# Designing a nanobody against an ACT domain-containing protein

An exposed β-sheet poses a mixed chemical problem: greasy side chains lie beside hydroxyls and charges, and a binder must cover the former while replacing the water around the latter. This site, on an ACT domain-containing protein from Eubacteriales, combines such strands with loops and an acidic stretch of helix.

Target sequence: MAVKQISVFVENQVGKLAEIADYLNEAGVNIRAFAISDTTDFGILRMIVNDPEKAEEVLLENHISVSIIDVMVVSIPDEQGNFAKIMRALADAGQNIEYAYAFLTPEAGFATVIVRVDDPQKGTDALKTAGIRVLEQGEII

Starting nanobody: QVQLVESGGGLVQVGGSLRLSCVVSGSIEFNHPVGWYRQAPGKRREMVADIFFNGYAEYAGSVKGRFTISRDNAKKTSYLQMNNVKPEDTGVYYCRLNYKKSYWGQGTQVTVSS

A model of the two together, with the target as the first chain:
């Protein structure tokens, strides 16, 4: 099952990100990765969590606007050239990468990155053919 | 008392276009994401697109560049413009309003023929 990313609409207000982090922490939801995209008028907080259903529930209960999409989570040994190998494999499969970010605390010896591509199934197939591990939602602890 | 009513489904040829509408009625704020999901026979319901109150949208990768979601907040309506449709776009399309809980429409059938 593809990994779910939680996208949170964040108005430009002091303390809003702290509130969101507090809601998730109080609900026992672990944030494994995040990235913030900021525009002139608002921000989008993107997160990978261990329990996306619980995260959505808690955020909606607190009137936080949330959207959920599928992303790829890629785990590879943290060695020279492996990031380039991922990028090349996706490019050779014709996948446009919209954005990418990393886990806060990956497994020791591994780099774990989130990649948003045009076609996650084609991206997953391409990486598996190149011998690169792609995680499923159940592997996000 | 909240209702979501989809319309605009039907038969469309490969490469063609179709526009779906979803009207939300009832005593509810229309300030949370509204989205479109679809379900093909024998498959799980999947996200197609979501749009936030301010017009920022997210899309499934399989439809990005071909489909456009929009919303008219005054009319409590969301639209899904489907361009360059493919056989894999065939399915029942559901409108979802995600406000404290999920509200769903009845679905509208889209069939892409070659």

All structures and binding effects here are computed rather than measured, so they may be mistaken. Numbering is sequential along each chain and follows no antibody scheme.

Of the binder's three recognition loops, CDR1 starts against target His63 and Ser65, CDR2 covers the strands around target Phe9 and Ser67, and CDR3 reaches the helix bearing target Glu56 and Leu60. Each trial modifies the parent sequence, the best design so far, and its changes carry forward only if the prediction improves.

Trial 1. H32F in CDR1 and N54L in CDR2 together decrease predicted affinity. In the parent sequence, His32 rests against target His63, and Asn54 against target Phe9 and Phe42. Greasier side chains might seem suited to these rings, but the variant cannot be placed reliably, so contacts cannot show which change is responsible.

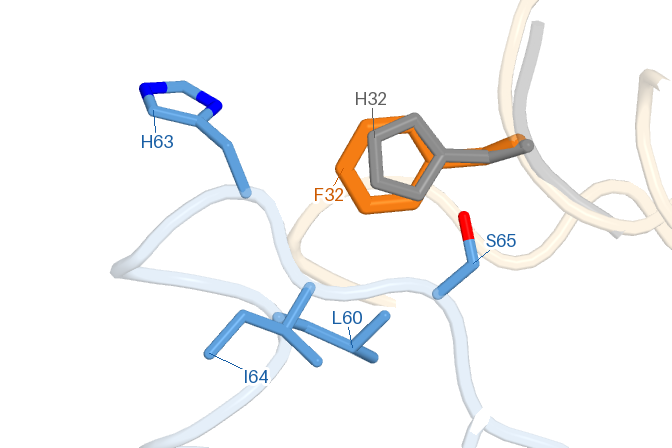
H32F near target Leu60, His63, Ile64 and Ser65, with the old side chain gray, the new one orange and target residues blue. In every panel, a dashed line is a polar contact in that particular model; the text counts only contacts that most of the models share.

Trial 2. P33V in CDR1 is predicted to bind more tightly. Proline touches target Ser65, whereas valine also reaches Val66. This added nonpolar contact plausibly explains the gain, although binder Ser62 loses a backbone hydrogen bond with target Asp118. Val33 joins the parent sequence.

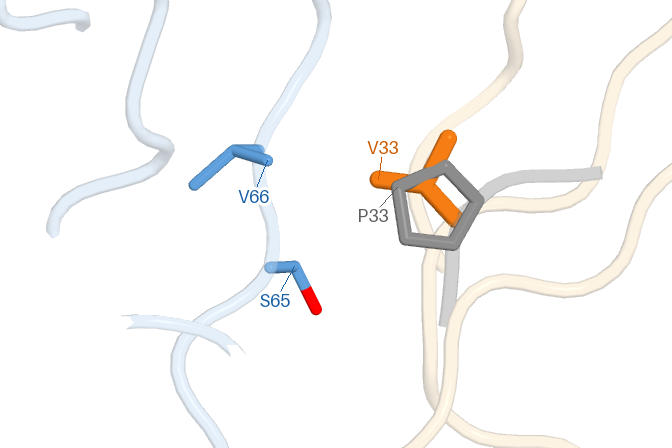
P33V beside target Ser65 and Val66.

Trial 3. K100G in CDR3 is predicted to be neutral. Lysine lies against target His63, while glycine instead forms a backbone-to-backbone hydrogen bond with target Leu60. One interaction seems to compensate for the other, and the parent sequence keeps Lys100.

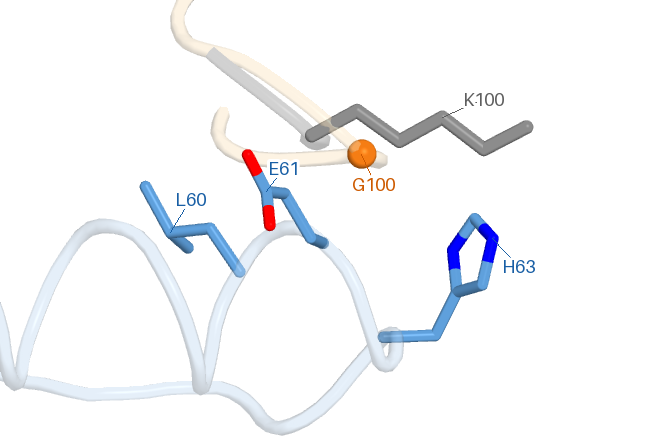
K100G with target Leu60, Glu61 and His63.

Trial 4. V33P with K100S is predicted to bind worse. The restored proline gives up target Val66, and Ser100 trades contact with target His63 for a glancing approach to Leu60 and Glu61. Undoing trial 2 probably explains at least part of the loss.

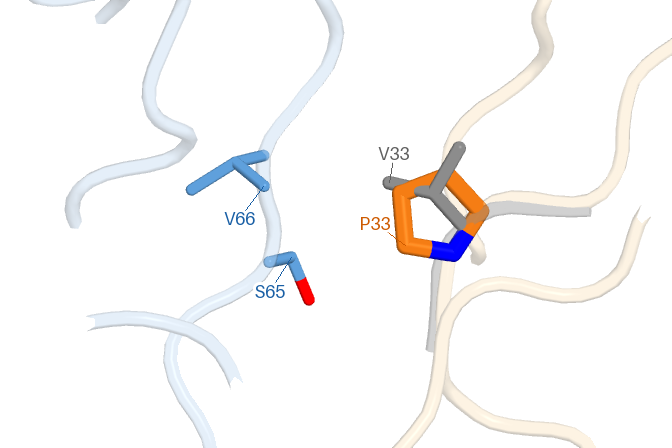
V33P beside target Ser65 and Val66.

Trial 5. E29D in CDR1 leaves predicted affinity essentially unchanged. Neither side chain makes lasting contact with the target, so shortening it while keeping its charge presumably alters little.

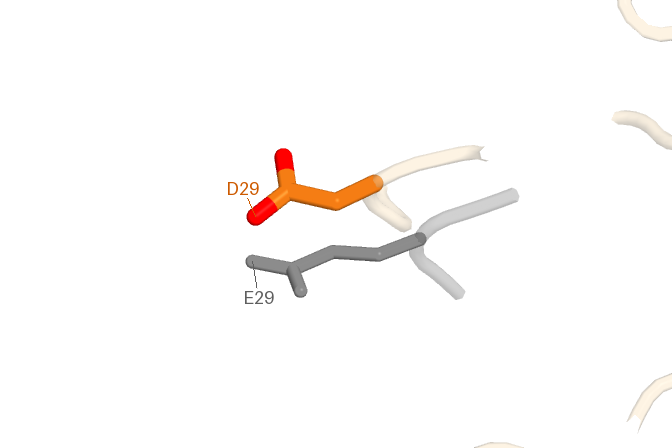
E29D, with no target residue near enough to draw.

Trial 6. Y59W in CDR2 has a neutral predicted effect. Both residues hydrogen-bond to target Arg116 through their backbone, which may be why a larger ring is tolerated. A new salt bridge between binder Lys64 and target Asp118 brings no evident net benefit.

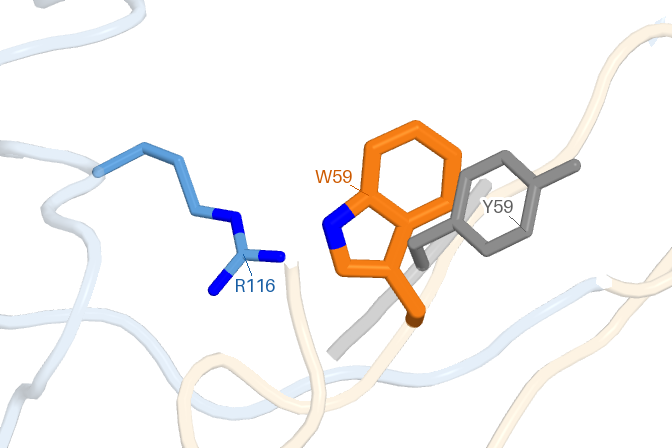
Y59W beside target Arg116.

Trial 7. Y56L in CDR2 is predicted to be deleterious. Tyrosine does two jobs, covering target Phe42 and Ile44 and hydrogen-bonding to Arg46. Leucine keeps only the nonpolar contacts, and binder Glu58 also loses its hydrogen bond to target Ser67. Hydrophobic bulk alone appears insufficient here.

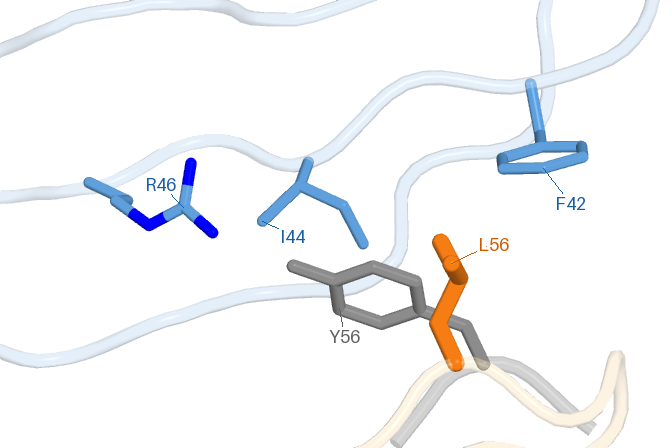
Y56L with target Phe42, Ile44 and Arg46.

Trial 8. With F52M in CDR2, predicted affinity decreases. Phenylalanine sits against target Phe9 and Ser67, whereas methionine meets Phe9 and Phe42. Binder Val33 and Tyr56 gain contact with target Phe9 as binder Asn54 loses it, and Glu58 again lets go of target Ser67. A flexible chain may organize this patch less well than a flat ring.

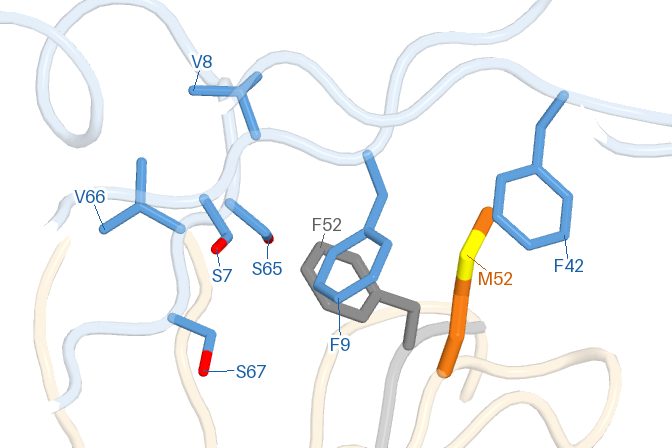
F52M among target residues including Phe9, Phe42 and Ser67.

Trial 9. K100Y is predicted to bind about as well as the parent sequence. Tyrosine preserves the contact with target His63 and adds a hydrogen bond to it. Such a bond can be worth little if it merely replaces one to water, as may happen here.

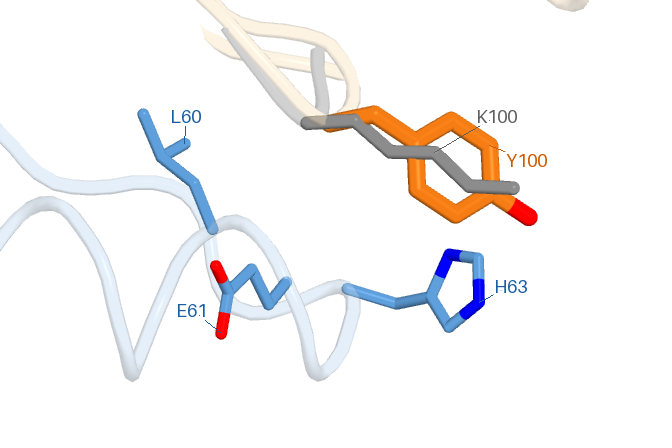
K100Y with target Leu60, Glu61 and His63.

Trial 10. The predicted effect of E58G in CDR2 is negative. Glutamate hydrogen-bonds to target Ser7 and Ser67, while glycine holds no persistent contact. Binder Met47 and Asp50 also lose their packing against target Ile69 and Ser67, respectively. A carboxylate seems well matched to these serine hydroxyls, and a new backbone hydrogen bond from binder Asn31 to target Ser65 does not make up for it.

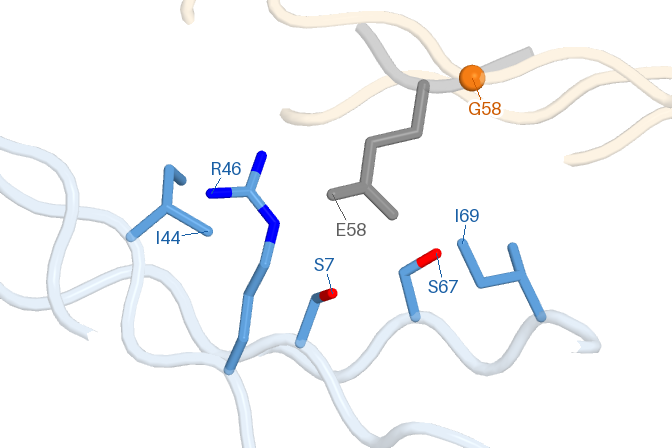
E58G facing target residues including Ser7, Ser67 and Ile69.

Trial 11. Combining Y56I in CDR2 with R96Y in CDR3 gives a design predicted to bind more weakly. Ile56 still covers target Phe42 and Ile44 but drops the hydrogen bond to Arg46, and Tyr96 forfeits the salt bridge with target Glu56. Binder Glu58 loses its serine bonds, although Phe52 gains contact with target Ile44. Either change could contribute.

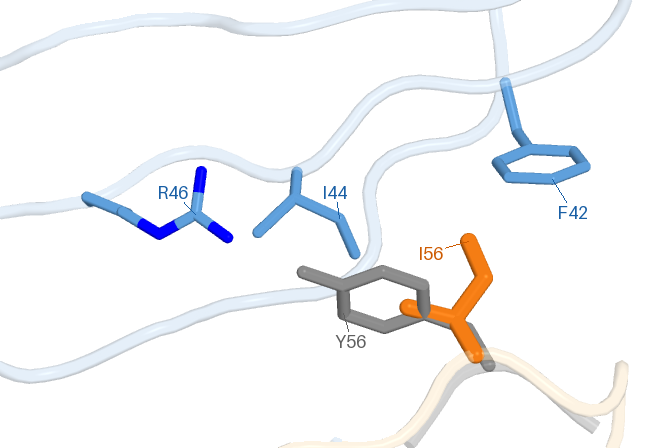
Y56I with target Phe42, Ile44 and Arg46.

Trial 12. F52Y with N54L sharply decreases predicted affinity. Both original CDR2 residues lean on target Phe9, so the pair may disturb a shared patch. The variant has no dependable modelled position, however, which leaves the structural cause unknown.

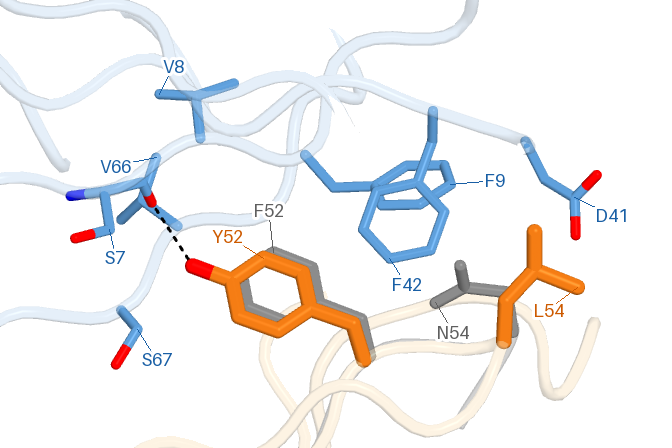
F52Y and N54L near target residues including Phe9, Phe42 and Ser67.

Trial 13. F52Y alone is predicted to bind worse. Tyrosine keeps contact with target Phe9, exchanges Ser67 for Ile44 and hydrogen-bonds to the backbone of Ser7, while binder Glu58 loses its bond to target Ser67. Accommodating the hydroxyl may shift the ring unfavorably. The larger loss in trial 12 suggests that Leu54 adds a penalty, at least alongside Tyr52.

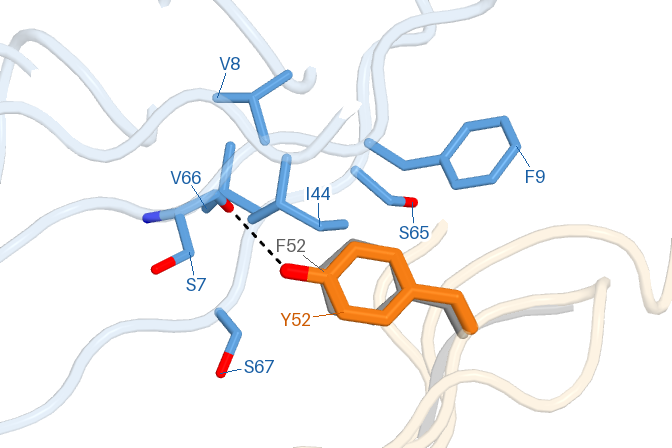
F52Y among target residues including Ser7, Phe9, Ile44 and Ser67.

Trial 14. N54A makes no appreciable difference to predicted affinity. Alanine touches target Phe9 just as asparagine does, so the amide appears dispensable. Given the leucine variants, modest size may matter more here than polarity.

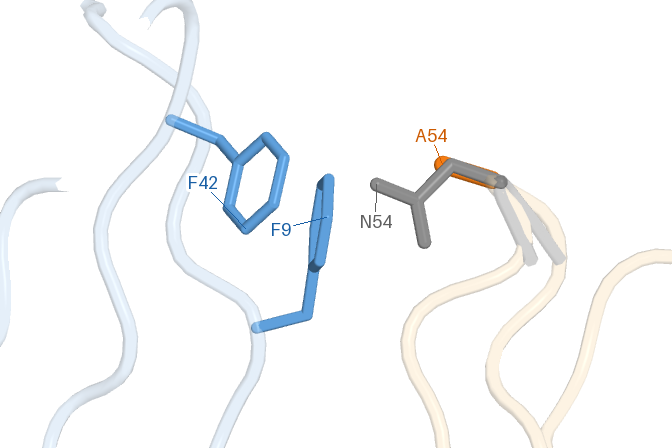
N54A beside target Phe9 and Phe42.

Trial 15. Y59H in CDR2 and N98I in CDR3 are together predicted to be strongly deleterious. His59 retains the backbone bond to target Arg116. Ile98 still touches target Leu60 but lacks asparagine's hydrogen bond to Glu56. Binder Glu58 gains a salt bridge with target Arg116 and loses its bond to Ser67. Depriving target Glu56 of a polar partner is a plausible cost, but neither change is tested alone.

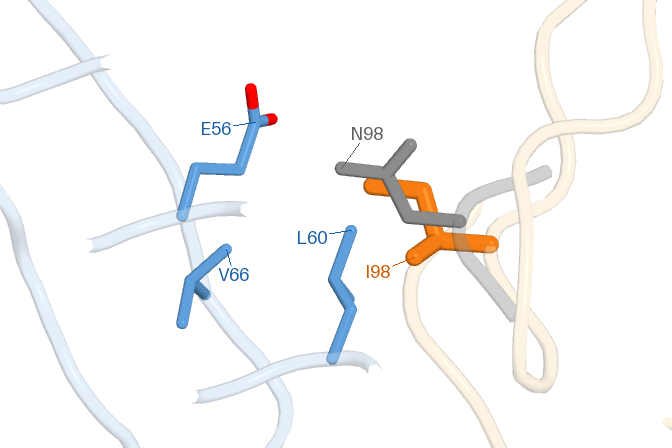
N98I with target Glu56, Leu60 and Val66.

Trial 16. For N31Y in CDR1 with K100R in CDR3, the predicted effect is negative. Neither residue at position 31 engages the target steadily, and arginine lies against target His63 as lysine does. These contacts do not explain the result, though binder Glu58 again loses its bond to target Ser67.

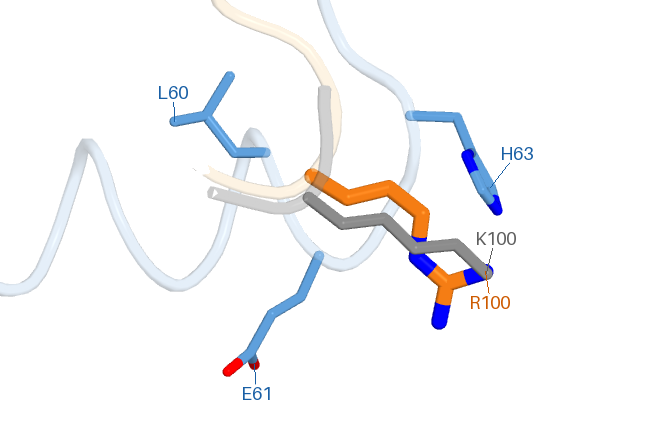
K100R with target Leu60, Glu61 and His63.

Trial 17. Y56P with Y59L is predicted to bind more weakly. Pro56 touches target Phe9 and Ile44, giving up Phe42 and the bond to Arg46, while Leu59 keeps its backbone bond to target Arg116. Binder Glu58 trades target Ser67 for a salt bridge with Arg116, and binder Lys64 comes close to that same positive charge. Losing Tyr56 is a likely contributor, given trial 7.

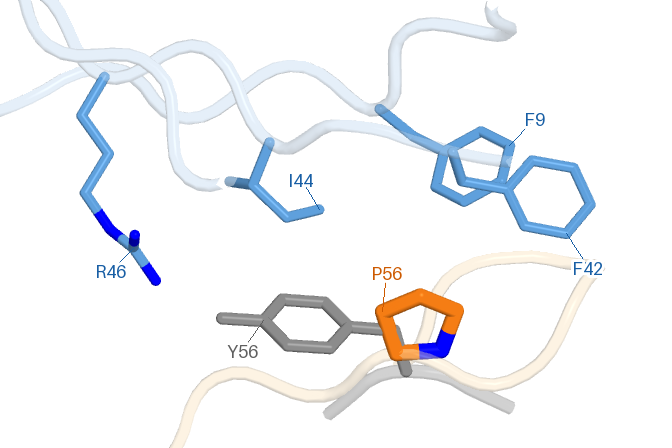
Y56P with target Phe9, Phe42, Ile44 and Arg46.

Trial 18. N98R with K100G greatly increases predicted affinity. Arg98 replaces asparagine's hydrogen bond to target Glu56 with a salt bridge, keeps Leu60 and reaches Val66. Gly100 exchanges target His63 for the backbone bond with Leu60. Binder His32 also gains a hydrogen bond to target Ser65, and Phe52 a contact with target Val66. Because K100G alone is neutral, arginine probably drives the gain, its long stem suiting the nonpolar residues and its charged tip the acid, though glycine may help it fit. Both changes are kept.

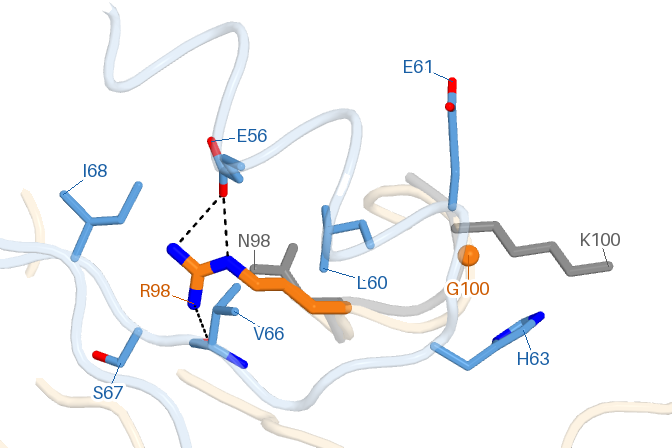
N98R and K100G with target residues including Glu56, Leu60, His63 and Val66.

The best design overall carries P33V, N98R and K100G. It is predicted to bind far better than the starting nanobody, and its interface is modelled with confidence.

Final sequence: QVQLVESGGGLVQVGGSLRLSCVVSGSIEFNHVVGWYRQAPGKRREMVADIFFNGYAEYAGSVKGRFTISRDNAKKTSYLQMNNVKPEDTGVYYCRLRYGKSYWGQGTQVTVSS

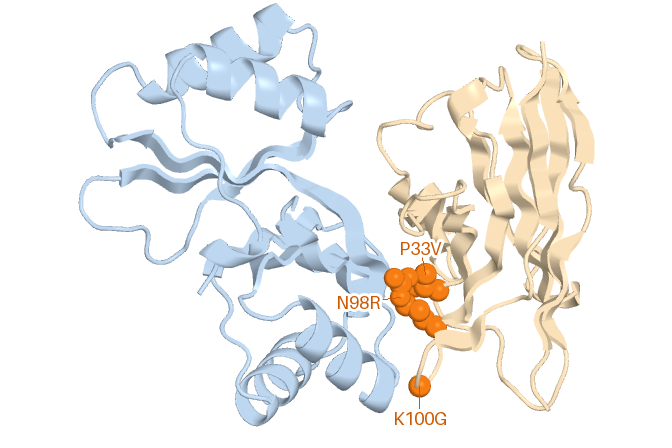
The final complex, with the target pale blue, the binder pale orange and side chains that differ from the start as orange spheres.

Against this target, the predictions favor nonpolar contact combined with well-placed polar partners. Over the strands, they prefer binder Val33 against target Val66, an unsubstituted Phe52 ring against target Phe9, and Tyr56 to cover target Phe42 and Ile44 while bonding to Arg46. They also favor binder Glu58 bridging target Ser7 and Ser67, and many variants with weaker predicted binding lose the latter bond. At the helix, the favored arrangement sets binder Arg96 and Arg98 against target Glu56, with Gly100 bonding to the backbone of target Leu60.

Binder positions 29, 54, 59 and 100 each tolerate the single changes tried. The predictions argue against methionine or tyrosine at 52, a purely nonpolar residue at 56 and removal of the acid at 58. Less certainly, because the evidence comes from paired changes, they also disfavor leucine at 54 and isoleucine at 98.